User: The target is a KTSC domain-containing protein from Mycobacteriales.

Target sequence: MKFDDTFFSKEDRYSLGIESTSGRYYASIPVSNGIVDYEEYYQISPEQYRIFLDDKTAAIEFVEACRRHEHDELLLQQPGSNRGTPV

Starting minibinder: SDEEAKELARKAVAHAAKGEYQEEFEKIIENAARELGFSPQEEKAAKEKFRKAAGEKDEEALFEFFFQLFKNLPKSFFEENASFYYRFLR

Computed backbone of the complex, before any changes:
Amino acid sequence: MKFDDTFFSKEDRYSLGIESTSGRYYASIPVSNGIVDYEEYYQISPEQYRIFLDDKTAAIEFVEACRRHEHDELLLQQPGSNRGTPV
Amino acid sequence: SDEEAKELARKAVAHAAKGEYQEEFEKIIENAARELGFSPQEEKAAKEKFRKAAGEKDEEALFEFFFQLFKNLPKSFFEENASFYYRFLR
């Protein structure tokens, strides 16, 4: 997989982008397992991608749900047993 | 113990900052990642963090990385990696 960010929000700590191998759109959040920091990538539809670029509130609501583990079915990469927590 | 992990981390930094034993360090990181239940993404991130800190000779970053890694590993891990562990006793 190759993740190419097209949007970054420092204030709300998320990115939007395109996974270039498959062409799938994503929203990503930073996490830490206490040893390393990495990104968790959640698949979104092309329509969601367009909406989140224009509507910050909608994007924030989506990533906050991700932080609560409410969208784990959308993860593009499966977590391990030492899954990080949002940072 | 945290003190034992700190001592091992200091010895690891002394070698890693000189570019010594890079293959051995990456193997230890792989084995530790497996022991700690890291995903492939977490293991990749760990290797990248090590390579960056070692390449920059960033002793502070290397120490923090090795300390956090070693303090979370069970005693049995070090028994299985004894040959590398003996190198650190020097």

All structures and binding outcomes here are predictions, with no measurements behind them.

The first replacement in the binder is Gln41Tyr, in helix 3, where the glutamine rests against target Gln77. Tell me whether this variant gains or loses predicted affinity.

Advisor: It loses predicted affinity. No reliable bound arrangement emerges, so its contacts are unknown, though the ring may be too bulky here. The starting design remains the template, the best design so far, on which each variant is built and against which it is judged.

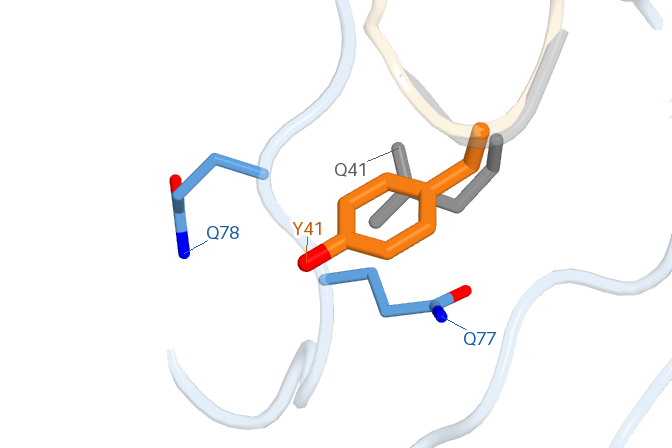
Gln41Tyr near target Gln77 and Gln78, with the old side chain gray, the new one orange and target residues blue. These views use one predicted model apiece and draw its polar contacts as dashes; the text goes by what most predictions agree on, which may be fewer bonds.

User: Next come Phe38Trp, Gln41Leu and Glu42Val together. Binder Phe38, in a loop, touches target Asn33, Ile35 and Asn82. In helix 3, binder Gln41 meets target Gln77, and binder Glu42 hydrogen-bonds to target Asn33 and Tyr38. Should I worry about binding?

Advisor: Yes, it is predicted to worsen greatly, and the binder cannot be placed with confidence. Valine cannot make the glutamate's hydrogen bonds and tryptophan may crowd the loop, but the effects cannot be separated.

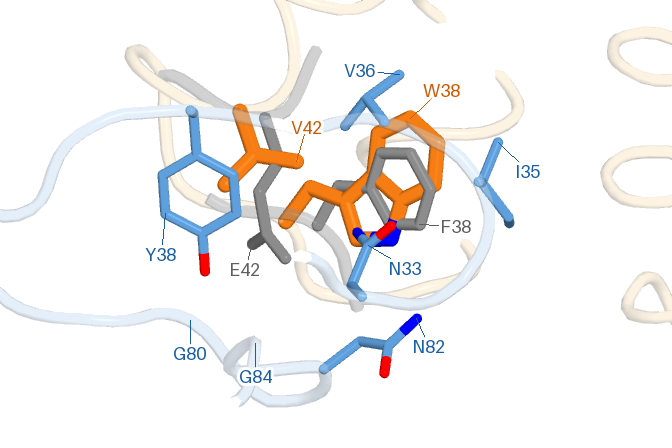
Glu42Val and Phe38Trp near target Asn33, Ile35, Tyr38 and Asn82.

User: Could Glu42Gln, Lys49Gly and Asn72Phe give a tighter predicted hold? Binder Glu42 bonds to target Asn33 and Tyr38. Binder Lys49, in helix 3, hydrogen-bonds to the backbone of target Ile35, a residue that binder Asn72 in helix 4 only grazes.

Advisor: No, the modelled hold stays similar, so the template is unchanged. Binder Gln42 touches target Val36 and hydrogen-bonds to target Tyr38 and the Asn82 backbone, while binder Phe72 lies against target Ile35. Binder Gly49 has no steady contact, and binder Ala45 leaves target Val36. Gains and losses may cancel.

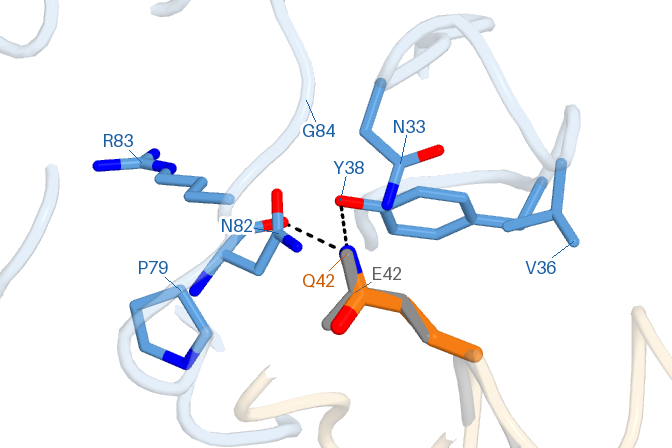
Glu42Gln near target Asn33, Val36, Tyr38 and Asn82.

User: I'm curious whether Gln41Lys, Gln68Asp and Asn81Ser are predicted to leave the target bound more firmly than the template does. Binder Gln41 touches target Gln77, binder Gln68 in helix 4 brushes target Gly34 and Ile35, and the binder's loop residue Asn81 has no lasting contact.

Advisor: No, far less firmly in the prediction, with no dependable picture of the complex. One or both of the new charges at the interface may be unwelcome, but no single replacement can be blamed.

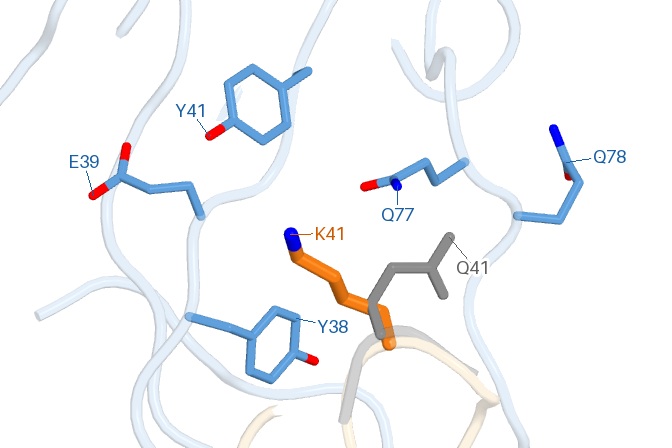
Gln41Lys near target Tyr38, Glu39, Gln77 and Gln78.

User: Glu42Tyr removes the binder glutamate that bonds to target Asn33 and Tyr38. Does this variant lose computed affinity?

Advisor: Yes, much of the predicted affinity is lost, and its position on the target is uncertain. A rigid ring probably cannot fit where the flexible glutamate reaches its partners.

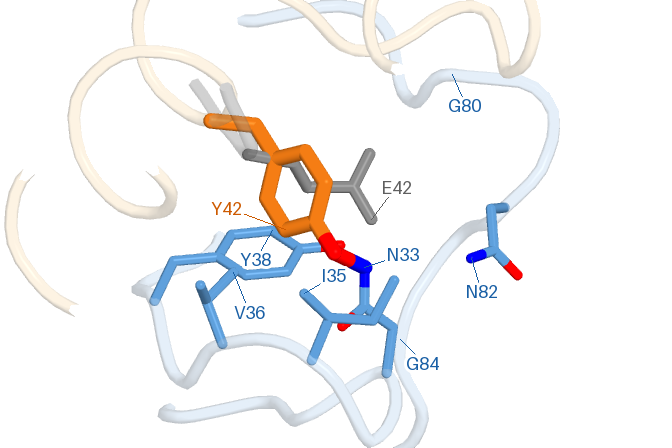
Glu42Tyr near target Asn33, Val36, Tyr38 and Asn82.

User: Are Leu36Ala, Phe38Tyr and Phe65His expected to impair binding? Binder Leu36, in helix 2, lightly touches target Ile35, Ser81 and Asn82. Binder Phe38 and Phe65, the latter in helix 4, both press on target Ile35.

Advisor: Yes, computed binding is severely impaired, and no new contacts can be trusted. Each replacement shrinks a nonpolar side chain or adds polarity around target Ile35, so together they may spoil its hydrophobic cover.

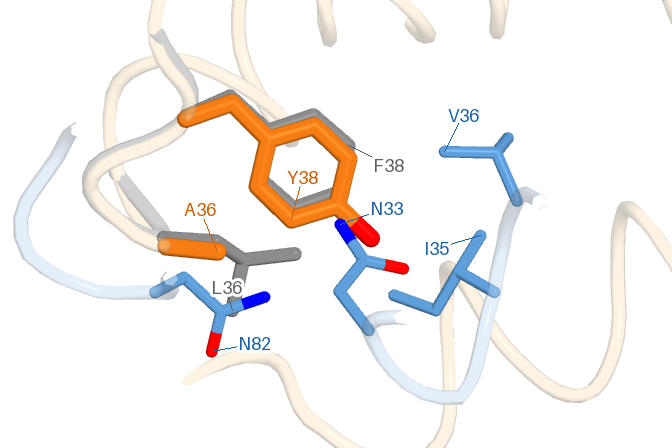
Phe38Tyr and Leu36Ala, laid onto the template's pose, near target Asn33, Ile35, Val36 and Asn82.

User: Now take Glu42Gln alone, at the binder position bonded to target Asn33 and Tyr38. Tell me whether it gains or loses modelled affinity.

Advisor: It gains predicted affinity and becomes the template. Binder Gln42 keeps the bond to target Tyr38, lies against target Val36 and Tyr38, and trades target Asn33 for the Asn82 backbone. The backbone of binder Leu36 also bonds to target Asn82, and binder Gln68 settles against target Ile35. The likely advantage is that an amide can donate hydrogen bonds as well as accept them. This suggests that Lys49Gly and Asn72Phe, taken together, offset the benefit earlier.

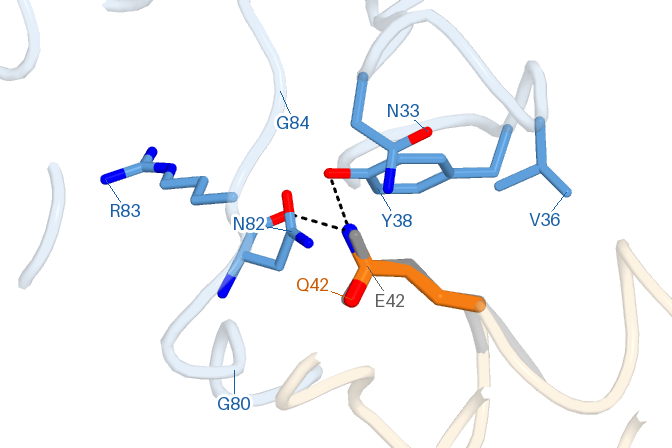
Glu42Gln near target Asn33, Val36, Tyr38 and Asn82.

User: Leu8Lys changes a residue in binder helix 1 that makes no steady contact with the target. Should I worry about binding?

Advisor: No, it is expected to improve, and Leu8Lys joins Glu42Gln in the template. The lysine makes no steady target contact either, so the contacts do not explain the gain.

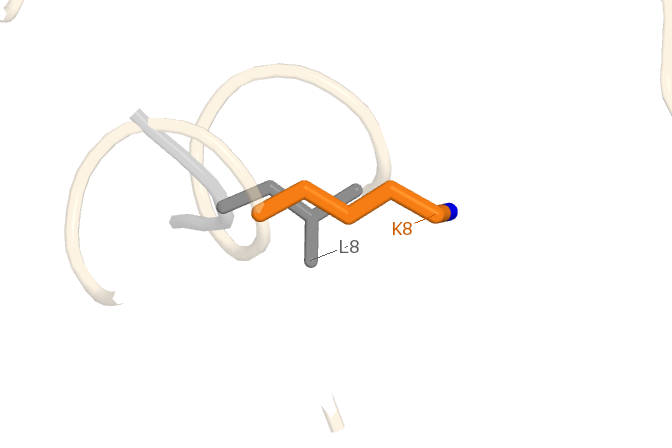
Leu8Lys, with no target residue close enough to be drawn.

User: In this template, binder Phe38 sits against target Ile35 and Asn82. Could Phe38Leu give a tighter modelled hold?

Advisor: No, the predicted hold is much looser, with no well-defined complex. Leucine is still hydrophobic, so the site probably depends on the size or flat face of the phenyl ring.

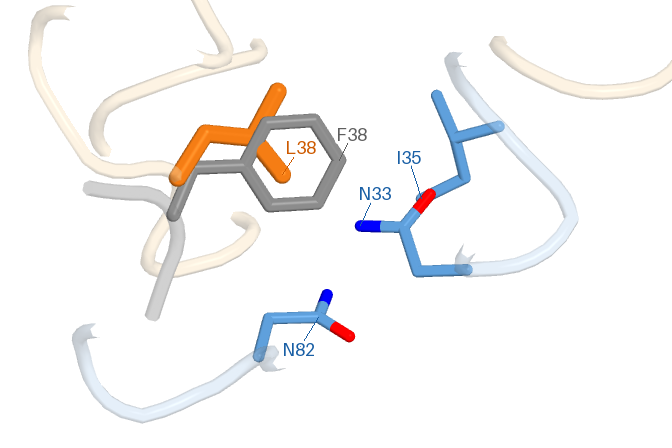
Phe38Leu near target Asn33, Ile35 and Asn82.

User: I'm curious whether Phe38Trp, enlarging that ring beside target Ile35 and Asn82, is expected to leave the target bound more firmly.

Advisor: No, much less firmly by prediction, and the contacts are unresolved. Since both a smaller and a larger side chain do badly, a close fit to phenylalanine seems likely.

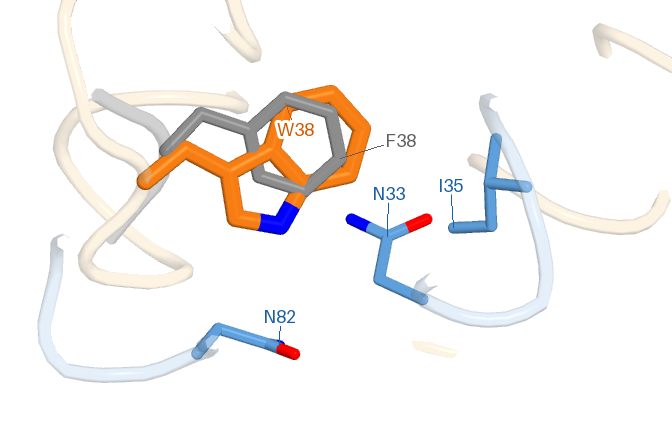
Phe38Trp near target Asn33, Ile35 and Asn82.

User: Does a variant with Phe38Met, Gln42Met and Leu69Ile lose predicted affinity? Binder Phe38 touches target Ile35 and Asn82, binder Gln42 bonds to target Tyr38 and Asn82, and binder Leu69 in helix 4 now only skims target Ile35.

Advisor: Yes, computed affinity drops sharply, and no convincing binding mode appears. Methionine supplies neither a ring nor an amide, which may explain the loss, though the replacements are not separated here.

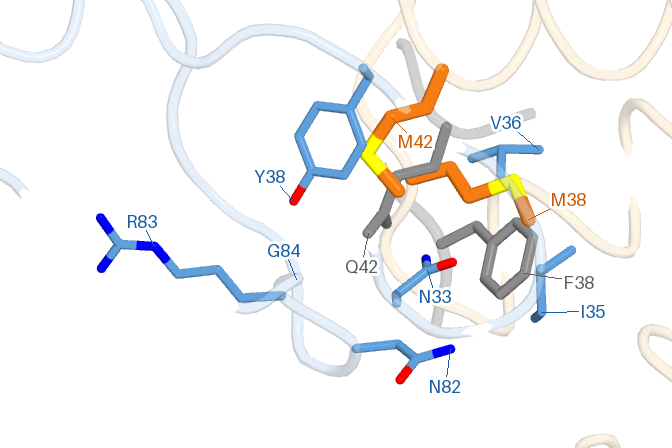
Gln42Met and Phe38Met near target Ile35, Val36, Tyr38 and Asn82.

User: Do Leu36Glu, Gln42Glu and Lys49Glu impair modelled binding? The backbone of binder Leu36 bonds to target Asn82, binder Gln42 to target Tyr38 and Asn82, and binder Lys49 to the backbone of target Ile35.

Advisor: Yes, predicted binding is badly impaired, leaving the binder's placement in doubt. Charged glutamates cannot donate hydrogen bonds as glutamine and lysine do, and they may be costly to bury near target Ile35.

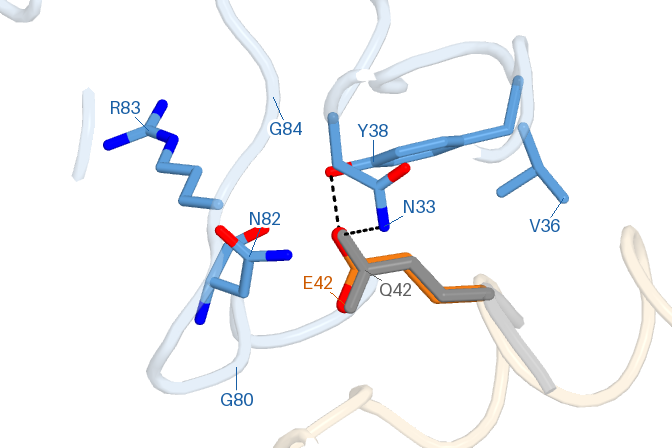
Gln42Glu near target Asn33, Val36, Tyr38 and Asn82.

User: Gln42Glu alone removes the binder amide that bonds to target Tyr38 and the Asn82 backbone. Tell me whether it gains or loses computed affinity.

Advisor: It loses modelled affinity. The glutamate returns to target Asn33 and Tyr38, and binder positions 36 and 42 both lose their bonds to target Asn82. Binder Phe65 and Leu69 regain contact with target Ile35, apparently without compensating. This supports the inference that the amide matters.

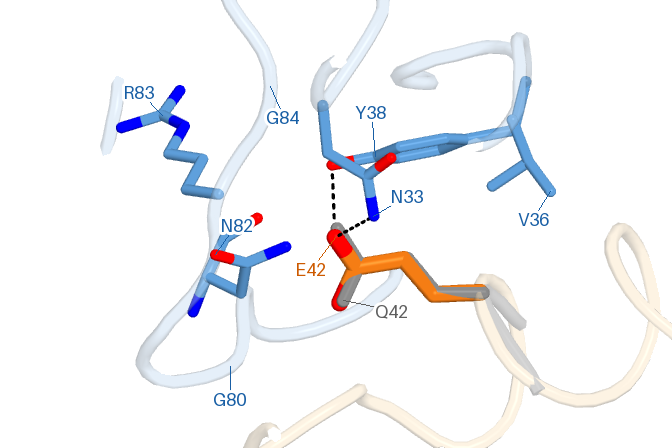
Gln42Glu beside target Asn33, Tyr38 and Asn82.

User: Gln42Trp puts an indole where the binder's glutamine meets target Val36, Tyr38 and Asn82. Should I worry about binding?

Advisor: Yes, it is predicted to become far worse, with no trustworthy bound structure. Like tyrosine, tryptophan is probably too large to reproduce the hydrogen bonds here.

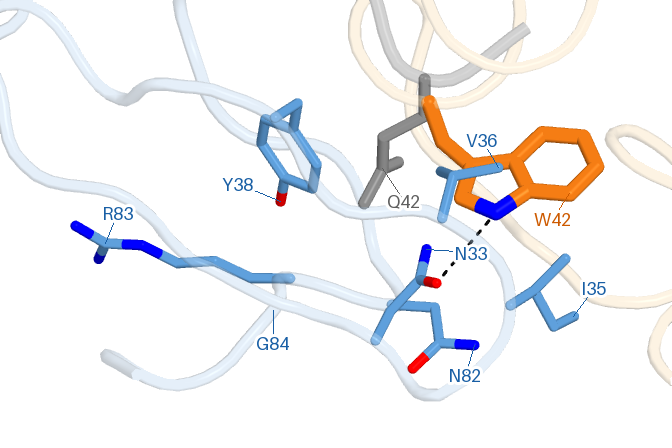
Gln42Trp near target Asn33, Val36, Tyr38 and Asn82.

User: Could Gln41Glu, Lys44Glu and Gln68Asp tighten the predicted hold? Binder Gln41 touches target Gln77, binder Lys44 in helix 3 has no steady partner on the target, and binder Gln68 just reaches target Gly34 and Ile35.

Advisor: No, the computed hold is looser. All three positions keep the same contacts or lack of them, so these do not explain it. The added negative charge may be repelled by acidic target residues such as Asp37.

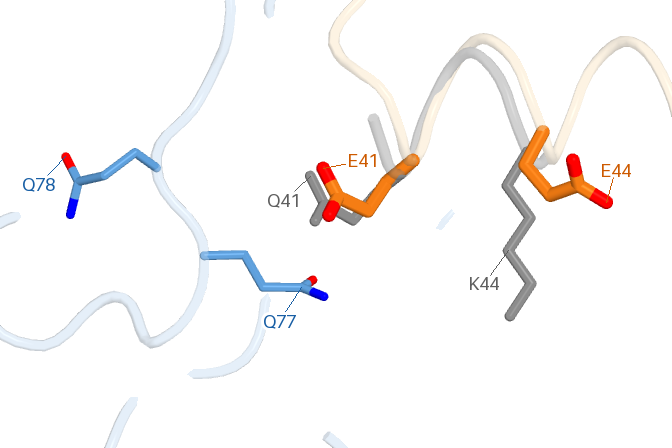
Gln41Glu and Lys44Glu with target Gln77 and Gln78.

User: I'm curious whether Gly37Asp, Ser39Ala and Gln68Arg are predicted to leave the target bound more firmly. In the binder's loop, Gly37 makes backbone-to-backbone hydrogen bonds with target Ser81 and Asn82. Binder Ser39 grazes target Gln78, Pro79 and Gly80, and binder Gln68 brushes target Gly34 and Ile35.

Advisor: Yes, far more firmly in the prediction, and all three enter the template. Binder Arg68 forms a salt bridge with target Asp37, hydrogen-bonds to target Ser32 and the Gly34 backbone, and lies along target Ile35. The binder's own Asp37 bonds to target Ser81 in place of the backbone pairing, while binder Ala39 remains peripheral.

Binder Leu36, Phe38 and Gln41 gain contact with target Ile35, Val36 and Tyr38, respectively. Binder Ala45 eases away from target Val36, and binder Lys49 loses its bond to target Ile35. Arginine's reach and positive charge plausibly suit this patch, but no variant isolates its contribution.

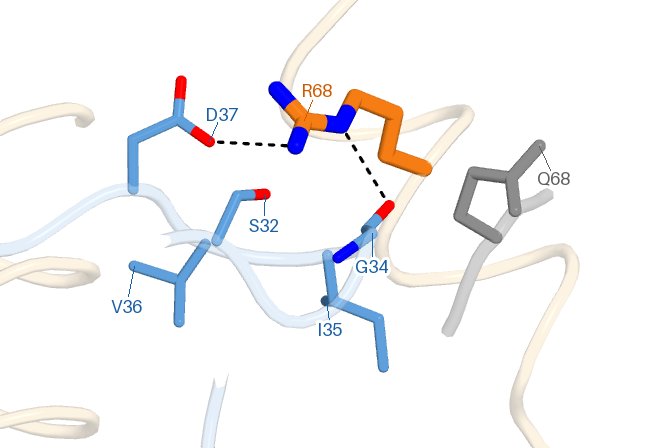
Gln68Arg near target Ser32, Gly34, Ile35 and Asp37.

User: Binder Ala45, in helix 3, makes only glancing contact with target Val36, Asp37 and Tyr38. Does the Ala45Leu variant lose modelled affinity?

Advisor: Yes, the predicted loss is large. The leucine presses on target Val36 and Tyr38, and binder Lys49 regains its bond, but binder Leu36, Phe38 and Gln41 lose the contacts they have just gained. The larger side chain may act as a wedge that shifts the binder.

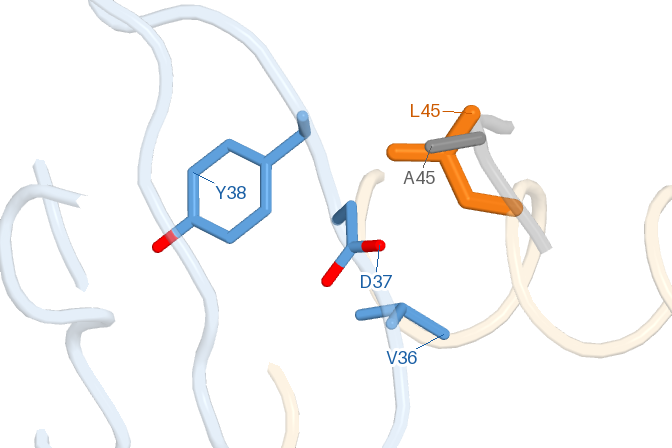
Ala45Leu near target Val36, Asp37 and Tyr38.

User: Which design is best overall, and what does this target want from a binder?

Advisor: The best carries Leu8Lys, Gly37Asp, Ser39Ala, Glu42Gln and Gln68Arg. It is predicted to bind far better than the start, with a confidently modelled interface.

Final sequence: SDEEAKEKARKAVAHAAKGEYQEEFEKIIENAARELDFAPQQEKAAKEKFRKAAGEKDEEALFEFFFRLFKNLPKSFFEENASFYYRFLR

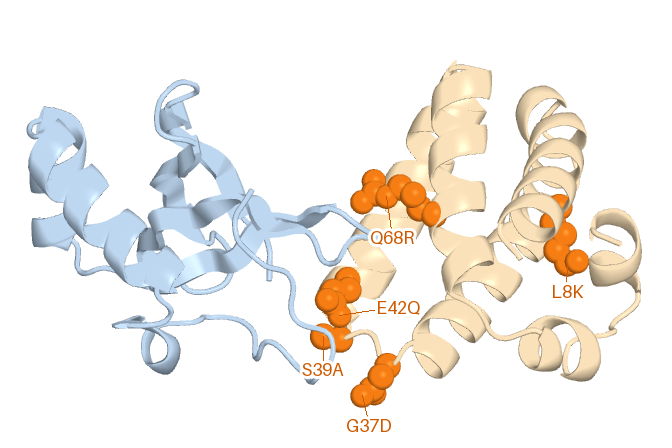
The whole final complex, with the target pale blue, the binder pale orange and side chains that differ from the start as orange spheres.

The predictions favor a close-fitting cover over the target's loop residues Ile35 and Val36, surrounded by polar contacts. Binder Leu36, Phe38, Arg68 and Asn72 gather around target Ile35. The clearest preferences in the binder are phenylalanine at 38, glutamine at 42 to link target Tyr38 with the Asn82 backbone, and a small residue at 45. Binder Gln41 adds contact with target Tyr38 and Gln77 and a bond to the target's Gln78 backbone.

Binder Arg68, facing target Asp37, and binder Asp37, facing target Ser81, are favored as a set with binder Ala39. Binder Lys8 helps for reasons the contacts leave open.

In the binder, the predictions argue against leucine or tryptophan at 38, tyrosine at 41, large rings or glutamate at 42, and leucine at 45. Less specifically, the combined variants warn against thinning the hydrophobic cover on target Ile35 or adding several acidic side chains to the helices near the interface.